Designing an antibody against a cyanobacterial DUF2605 protein

The target is a DUF2605 domain-containing protein from Cyanophyceae, or possibly one domain of it. The site is almost entirely helical and draws on two stretches of the chain, one near each end. It mixes aromatic and greasy side chains with charged and polar ones.

Target sequence: MNNSAFPDAEVLKNIFEPLLEDFEYWFGRSLVLLEEEELDFMTDIQKHDLITRVKDTLQAVQTVKMMYKLSGEQVGIEVQALMPWHNLMMECQSVGMRFRQSQAS

Starting antibody Fv: VH: EVQLQQSGADLVKPGASVKLSCTASGFTFYDIIFHWVKQRPEQGLEWIGRIDDDDRDAKYDPKFQGKATITTDTSSNTAYLQLSSLTSEDTAVYYCASVHDPVVFGLAYWGQGTSVTVSS VL: DIQMTQSPASLSASVGETVTITCRASGNIFFMLAWYQQKQGKSPQLLVYSNSLLEDGVPSRFSGSGSGTQYSLKINSLQPEDFGSYYCQHAFFTLQTFGGGTKLEIK

The prefixes H: and L: mark the antibody's heavy and light chains, each numbered sequentially, and unprefixed residues belong to the target. Every structure and outcome here is computed, not measured. Each step modifies the working design, the best one so far, and is compared with it.

Step 1. With L:F93I, in CDR-L3, the modelled interface improves. The phenylalanine lay against Tyr25 and hydrogen-bonded to Asp22 through its backbone. Isoleucine keeps both interactions and also nestles against Asp22, which suggests that a compact, branched side chain fits this helix face better than a ring. Across the site, CDR-H1 picks up contacts with Arg29, Val32 and Leu33. The change is carried forward.

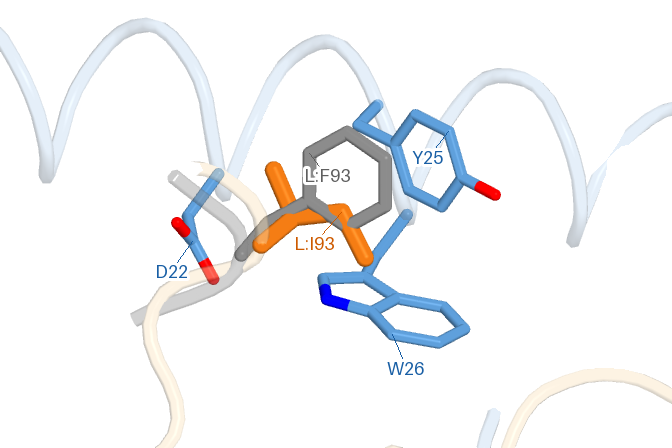
L:F93I beside Asp22, Tyr25 and Trp26, with the old side chain in gray, the new one in orange and target residues in blue. Here and below, any dashes link polar atoms that lie close in one sampled model; the description keeps to bonds found in a majority of the models.

Step 2. H:H100Q/L:N28Y/L:F30M makes the modelled interface deteriorate sharply. H:His100, in CDR-H3, rested against Arg100 and hydrogen-bonded to it, whereas glutamine finds no lasting partner. In CDR-L1, L:Phe30 filled a broad, mostly hydrophobic patch, of which the slimmer methionine retains only Leu19 and Leu82. L:Tyr28 merely grazes Ile15, much as asparagine did. Either of the first two losses could be responsible, and the set is dropped.

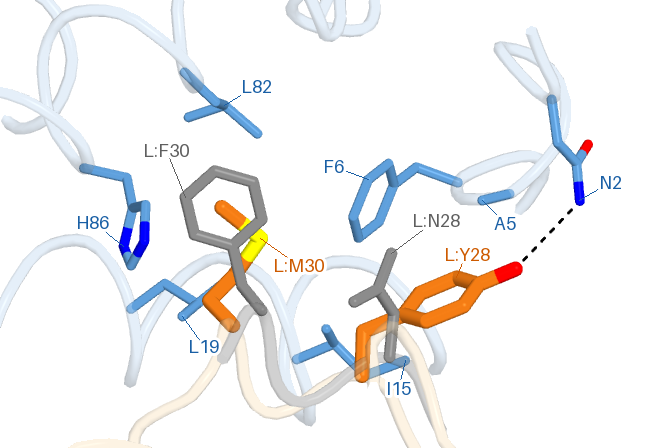
L:F30M and L:N28Y, with nearby Ile15, Leu19, Leu82 and His86.

Step 3. After H:V99T/H:V103F/L:I93P, the modelled interface deteriorates badly. The two CDR-H3 valines had touched Trp26 (H:Val99) and Arg29, Ser30 and Gln93 (H:Val103). The variant cannot be placed reliably on the target, so there are no new contacts to interpret. One suspect is L:Pro93, which lacks a backbone NH and may disrupt the bond to Asp22. The bulk of H:Phe103 is another. None of the changes is kept.

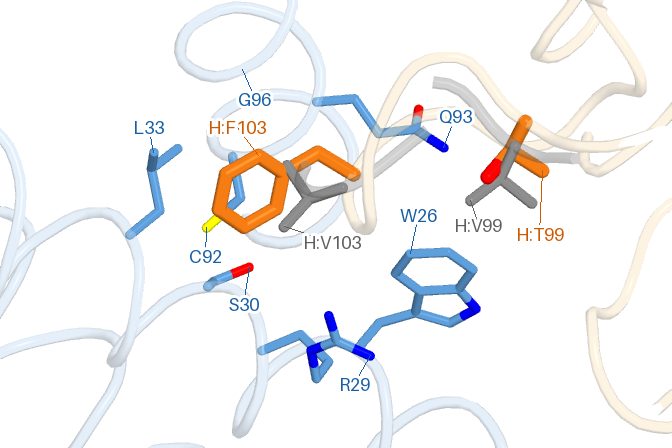
H:V103F and H:V99T, shown with Trp26, Arg29, Ser30 and Gln93.

Step 4. The modelled interface improves with H:F105I/L:S50T/L:L53F. In CDR-L2, threonine preserves the serine's hydrogen bond to Gln93 and adds contact with Met90, plausibly through its extra methyl group. L:Phe53 meets Met90 as leucine did, and aromatic rings generally pair well with methionine. H:Ile105 takes over the contact with Trp26. H:His100 also reaches Met97, while L:Asp56 loses its salt bridge to Arg100. All three changes join the working design, their individual shares unknown.

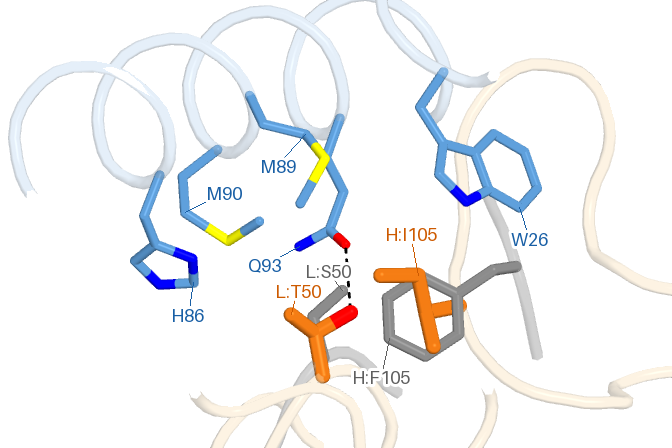
L:S50T and H:F105I among Trp26, Met89, Met90 and Gln93.

Step 5. Next comes H:V99Q/H:V104P/L:M32Q/L:F92H, and the modelled interface improves. H:Gln99 reaches Trp26, which the valine no longer held consistently. H:Pro104 trades its predecessor's Met97 contact for Trp26 and Met89, and H:Ile33 and H:Pro102 close in on Trp26 too. The light chain gives ground: L:Gln32 loses Met89 and only brushes Leu19, while L:His92 keeps Pro18 but releases Leu19 and Asp22. Tighter packing around the tryptophan may outweigh those losses, although no change is tested alone. The whole set is adopted.

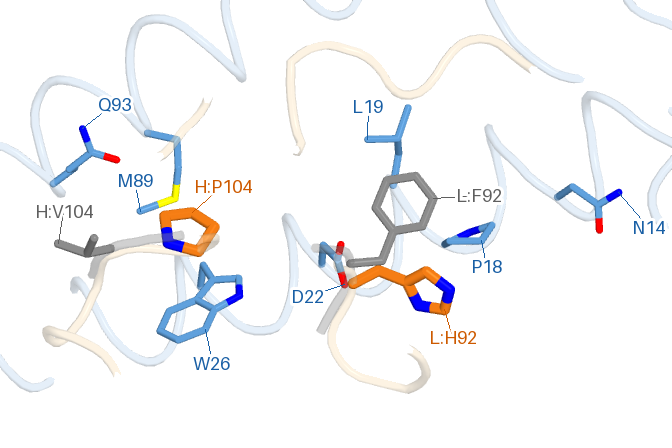
L:F92H and H:V104P, with Pro18, Leu19, Asp22, Trp26 and Met89.

Step 6. H:D101I/H:P102F/L:G27D leaves the modelled interface about level. H:Ile101 gives up the aspartate's salt bridge to Arg29. The proline at H:102 sat among Trp26, Arg29, Ser30, Leu33, Met89 and Cys92; phenylalanine keeps Arg29 and Leu33 and turns toward Gly96 and Phe99. L:Asp27 makes firmer contact with Ile15 than glycine did. Gains and losses may be cancelling, and the working design stays as it is.

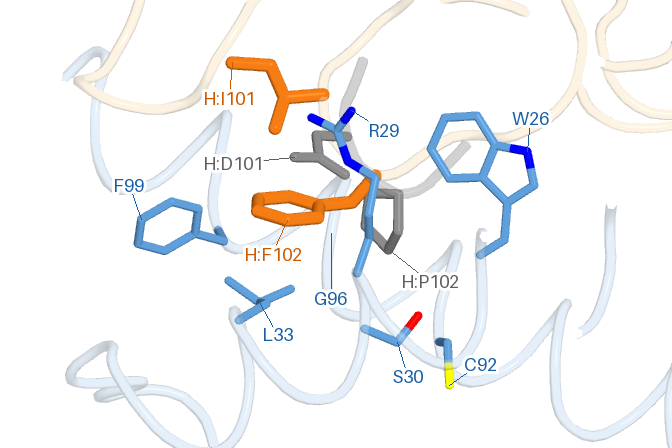
H:P102F and H:D101I near Trp26, Arg29, Leu33, Gly96 and Phe99.

Step 7. H:P102F on its own also makes little difference to the modelled interface. The ring leaves most of the proline's neighbours and lies against Leu33, Gly96, Phe99 and Arg100. CDR-H1 adjusts, with H:Tyr30 engaging Arg29 as H:Ile33 loses its contacts. There seems to be room for a larger hydrophobic group, but it swaps one surface for another. Proline stays.

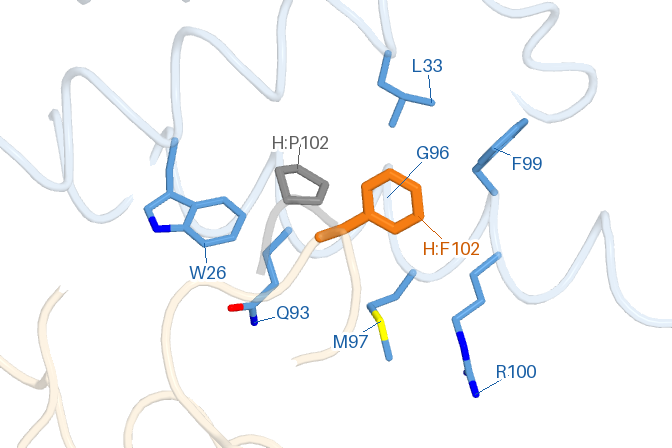
H:P102F alongside Leu33, Gly96, Phe99 and Arg100.

Step 8. The single change H:H100D causes the modelled interface to deteriorate steeply. Histidine touched both Met97 and Arg100 and hydrogen-bonded to the arginine. Aspartate forms a salt bridge with Arg100 but loses Met97, and contacts with Arg29 and Tyr25 slip elsewhere. In this setting the ring's packing appears to be worth more than a charge pair, perhaps because charged groups must shed water to meet. Histidine is retained.

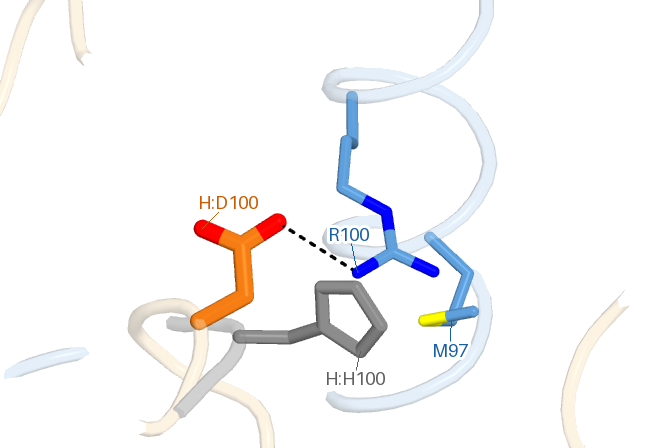
H:H100D next to Met97 and Arg100.

Step 9. Under H:I33V/H:R50P/H:D52E/L:F30H, the modelled interface deteriorates severely. H:Ile33 had leaned on Tyr25, Trp26 and Arg29, the CDR-H2 residues H:Arg50 and H:Asp52 had hydrogen-bonded to Tyr25, and L:Phe30 had covered its greasy patch. No trustworthy arrangement emerges for the variant, so the cause is uncertain. Proline could distort the strand leading into CDR-H2, and histidine is a more polar ring for that patch. The set is discarded.

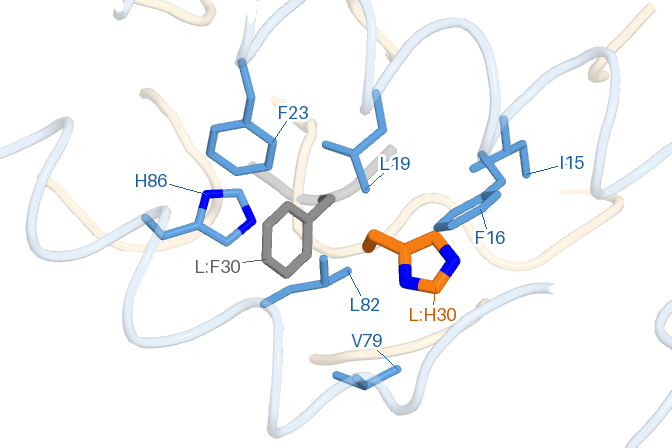
L:F30H, shown with Leu19, Phe23, Val79, Leu82 and His86.

Step 10. H:F29R/H:P102I/L:F30Y/L:F31Q brings a large deterioration in the modelled interface. H:Arg29 turns a simple contact with Glu37 into salt bridges with Glu36 and Glu37. However, H:Ile102 loses the proline's hold on Trp26 and Met89, and H:Asp101 loses its salt bridge. L:Phe30 and L:Phe31 both touched Met83 and His86, and neither replacement does. Uncovering that surface may cost more than the peripheral charge pairs return. The working design stands.

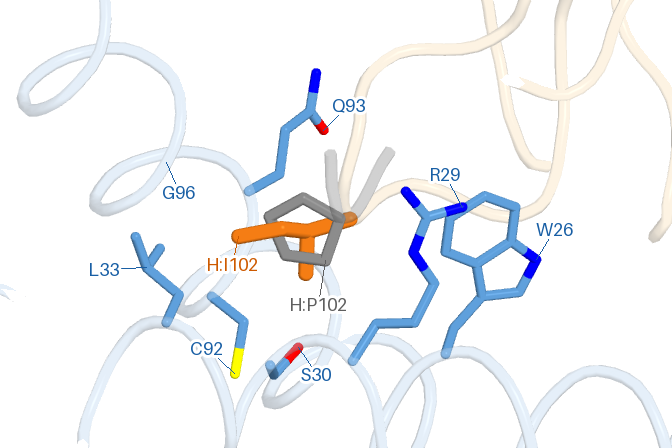
H:P102I among Trp26, Leu33, Cys92 and Gly96.

Step 11. With H:D54E/H:H100D/H:P102R, the modelled interface holds roughly steady. Neither acid at H:54 engages the target consistently, and H:Asp100 leaves Met97 and Arg100 to skim Trp26. H:Arg102 makes backbone hydrogen bonds with Ser30, lies along Val32 and Leu33, and forms a salt bridge with Glu37. Since H:H100D was so costly alone, its companions appear to compensate, most likely the arginine. With no net gain, nothing is carried forward.

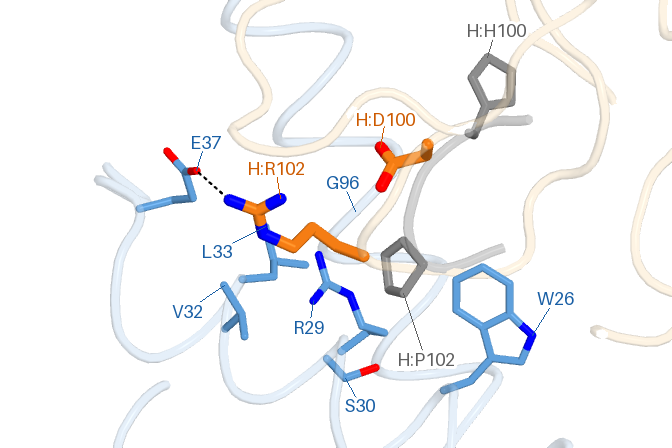
H:P102R and H:H100D, with Trp26, Ser30, Val32, Leu33 and Glu37.

Step 12. The modelled interface deteriorates markedly with H:D31T/H:P104K/L:F31Y/L:D56E. Where H:Pro104 sat against Trp26 and Met89, lysine brings a positive charge close to Arg100, so lost packing and repulsion are both plausible causes. H:Thr31 loses the backbone hydrogen bond to Arg29, and L:Glu56 loses the hydrogen bond to Gln101. L:Tyr31 preserves the contacts with Met83 and His86, making it a less obvious suspect. All four are set aside.

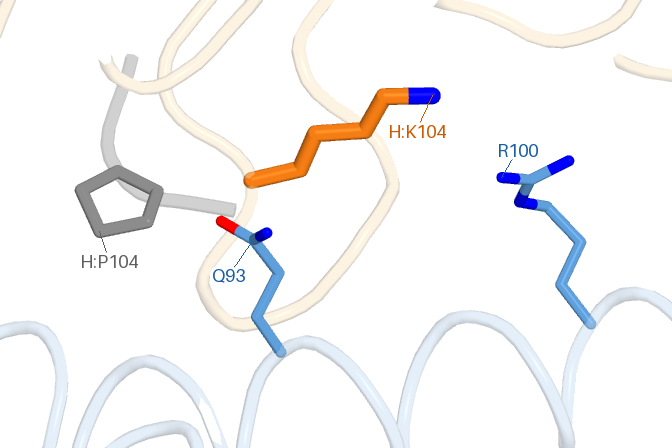
H:P104K near Gln93 and Arg100, with the old binder overlaid on the new pose.

Step 13. Following H:P102G/L:F30L/L:F31L, the modelled interface deteriorates heavily. Glycine has no side chain to fill the proline's space and makes only glancing contacts. The antibody shifts on the target, and the leucines end up against Phe16 and Val79, away from Leu19, Leu82, Met83 and His86. Hydrophobicity alone may not replace the shape of the two rings, though a floppier CDR-H3 could also be responsible. The changes are not kept.

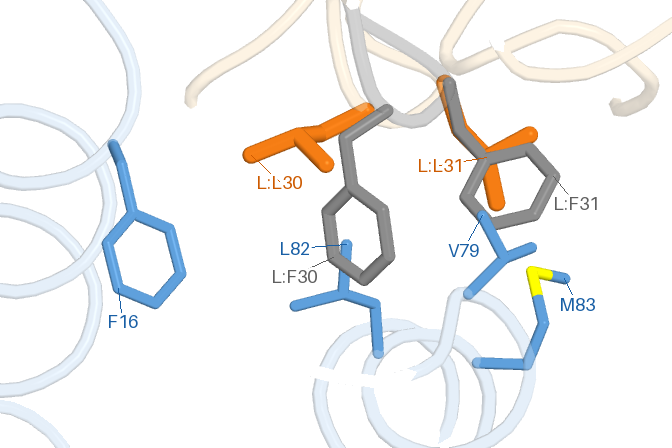
L:F30L and L:F31L with Phe16, Val79, Leu82 and Met83, the old binder superimposed on the new pose.

Step 14. H:Y30V/L:G27S/L:I29V/L:D56N leaves the modelled interface essentially unchanged. L:Asn56 hydrogen-bonds to Gln101 just as aspartate did, suggesting that the charge is dispensable. H:Val30 gives up the tyrosine's contact with Leu33, which H:Phe29 picks up. L:Ser27 settles against Ile15, and L:Val29 just reaches it. These edge positions look tolerant of modest swaps, and the working design is left alone.

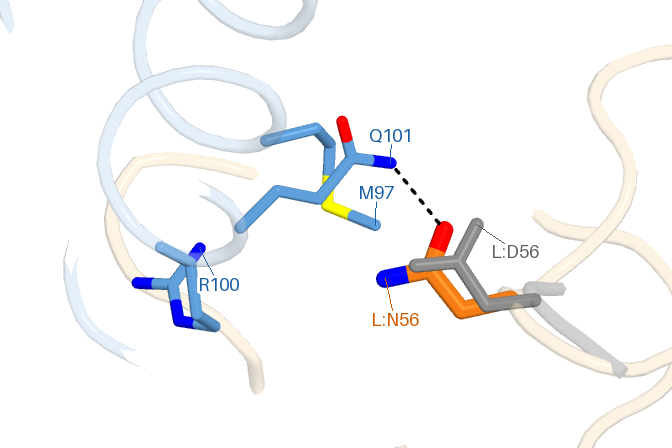
L:D56N beside Met97, Arg100 and Gln101.

Step 15. For H:D52I/H:H100D/L:Q32F/L:F53N, the modelled interface deteriorates substantially. L:Phe32 does reach Leu19, Asp22 and Met89, far more than the glutamine managed. But H:Ile52 replaces a hydrogen bond to Tyr25 with plain packing, L:Asn53 nearly lets go of Met90, and H:Asp100 again misses Met97. Step 8 makes the aspartate a likely contributor, and any benefit from the new ring is hidden. The set is dropped.

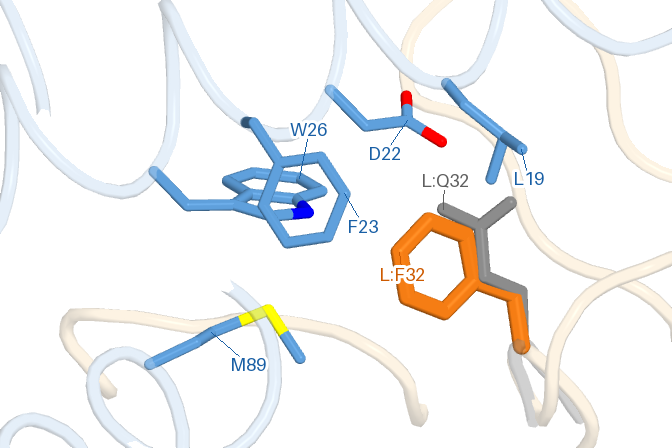
L:Q32F among Leu19, Asp22, Trp26 and Met89.

Step 16. Tried alone, H:D101I has no appreciable effect on the modelled interface. The salt bridge to Arg29 disappears, and isoleucine rests against Trp26 and Arg29 instead. Arginine has a hydrocarbon stem as well as a charged tip, so packing can apparently stand in for the charge pair. Aspartate stays.

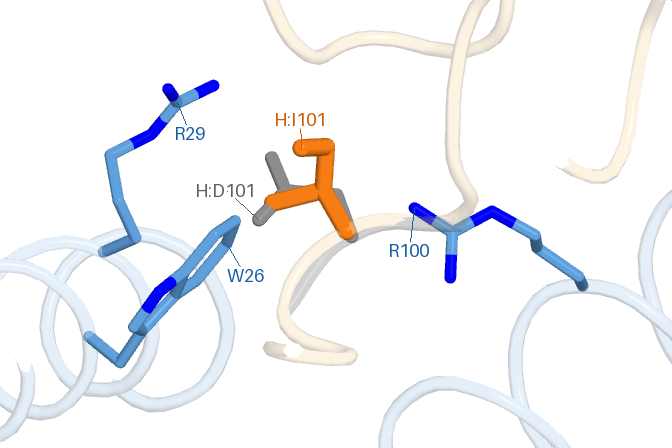
H:D101I with Trp26, Arg29 and Arg100.

The best design overall comes from step 5 and carries H:V99Q/H:V104P/H:F105I/L:M32Q/L:S50T/L:L53F/L:F92H/L:F93I. Its modelled interface is much improved over the start and is predicted with confidence.

Final sequence: VH: EVQLQQSGADLVKPGASVKLSCTASGFTFYDIIFHWVKQRPEQGLEWIGRIDDDDRDAKYDPKFQGKATITTDTSSNTAYLQLSSLTSEDTAVYYCASQHDPVPIGLAYWGQGTSVTVSS VL: DIQMTQSPASLSASVGETVTITCRASGNIFFQLAWYQQKQGKSPQLLVYTNSFLEDGVPSRFSGSGSGTQYSLKINSLQPEDFGSYYCQHAHITLQTFGGGTKLEIK

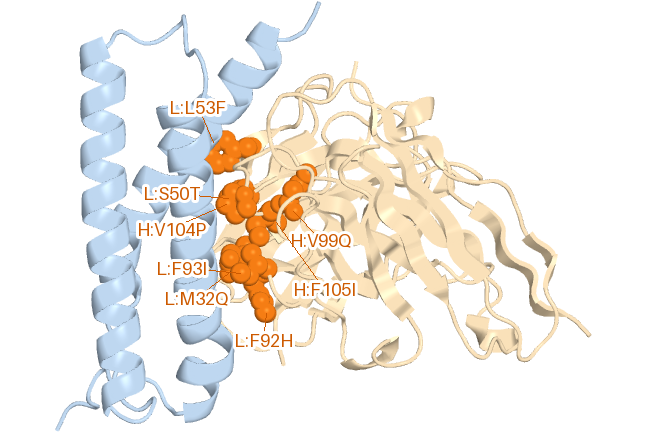
The final complex, with the target in pale blue, the antibody in pale orange and side chains that differ from the start as orange spheres.

So what does this target want? The predictions favor close packing around Trp26 and Met89, supplied by H:Pro102 and H:Pro104, with H:Gln99 and H:Ile33 also meeting the tryptophan. They favor a branched hydrophobic residue at L:93, with its backbone bonded to Asp22, and histidine at H:100, spanning Met97 and Arg100. Those two preferences rest on single changes.

From grouped changes, they favor a small hydroxyl-bearing side chain at L:50 for Gln93, a hydrophobic one at L:53 for Met90, and phenylalanines at L:30 and L:31 over Leu19, Leu82, Met83 and His86. Every set that alters either of those CDR-L1 rings fares much worse, though neither is tested alone. There is more freedom at H:101, which takes aspartate or isoleucine, at H:102, which also takes phenylalanine, and at L:56, which seems content with asparagine.

The predictions argue against lysine at H:104, near Arg100, against proline at L:93 or H:50, and against glycine at H:102, all with the caution that these came in groups. They also discourage giving up packing just to gain a salt bridge: aspartate at H:100 is costly alone and at best breaks even in combination.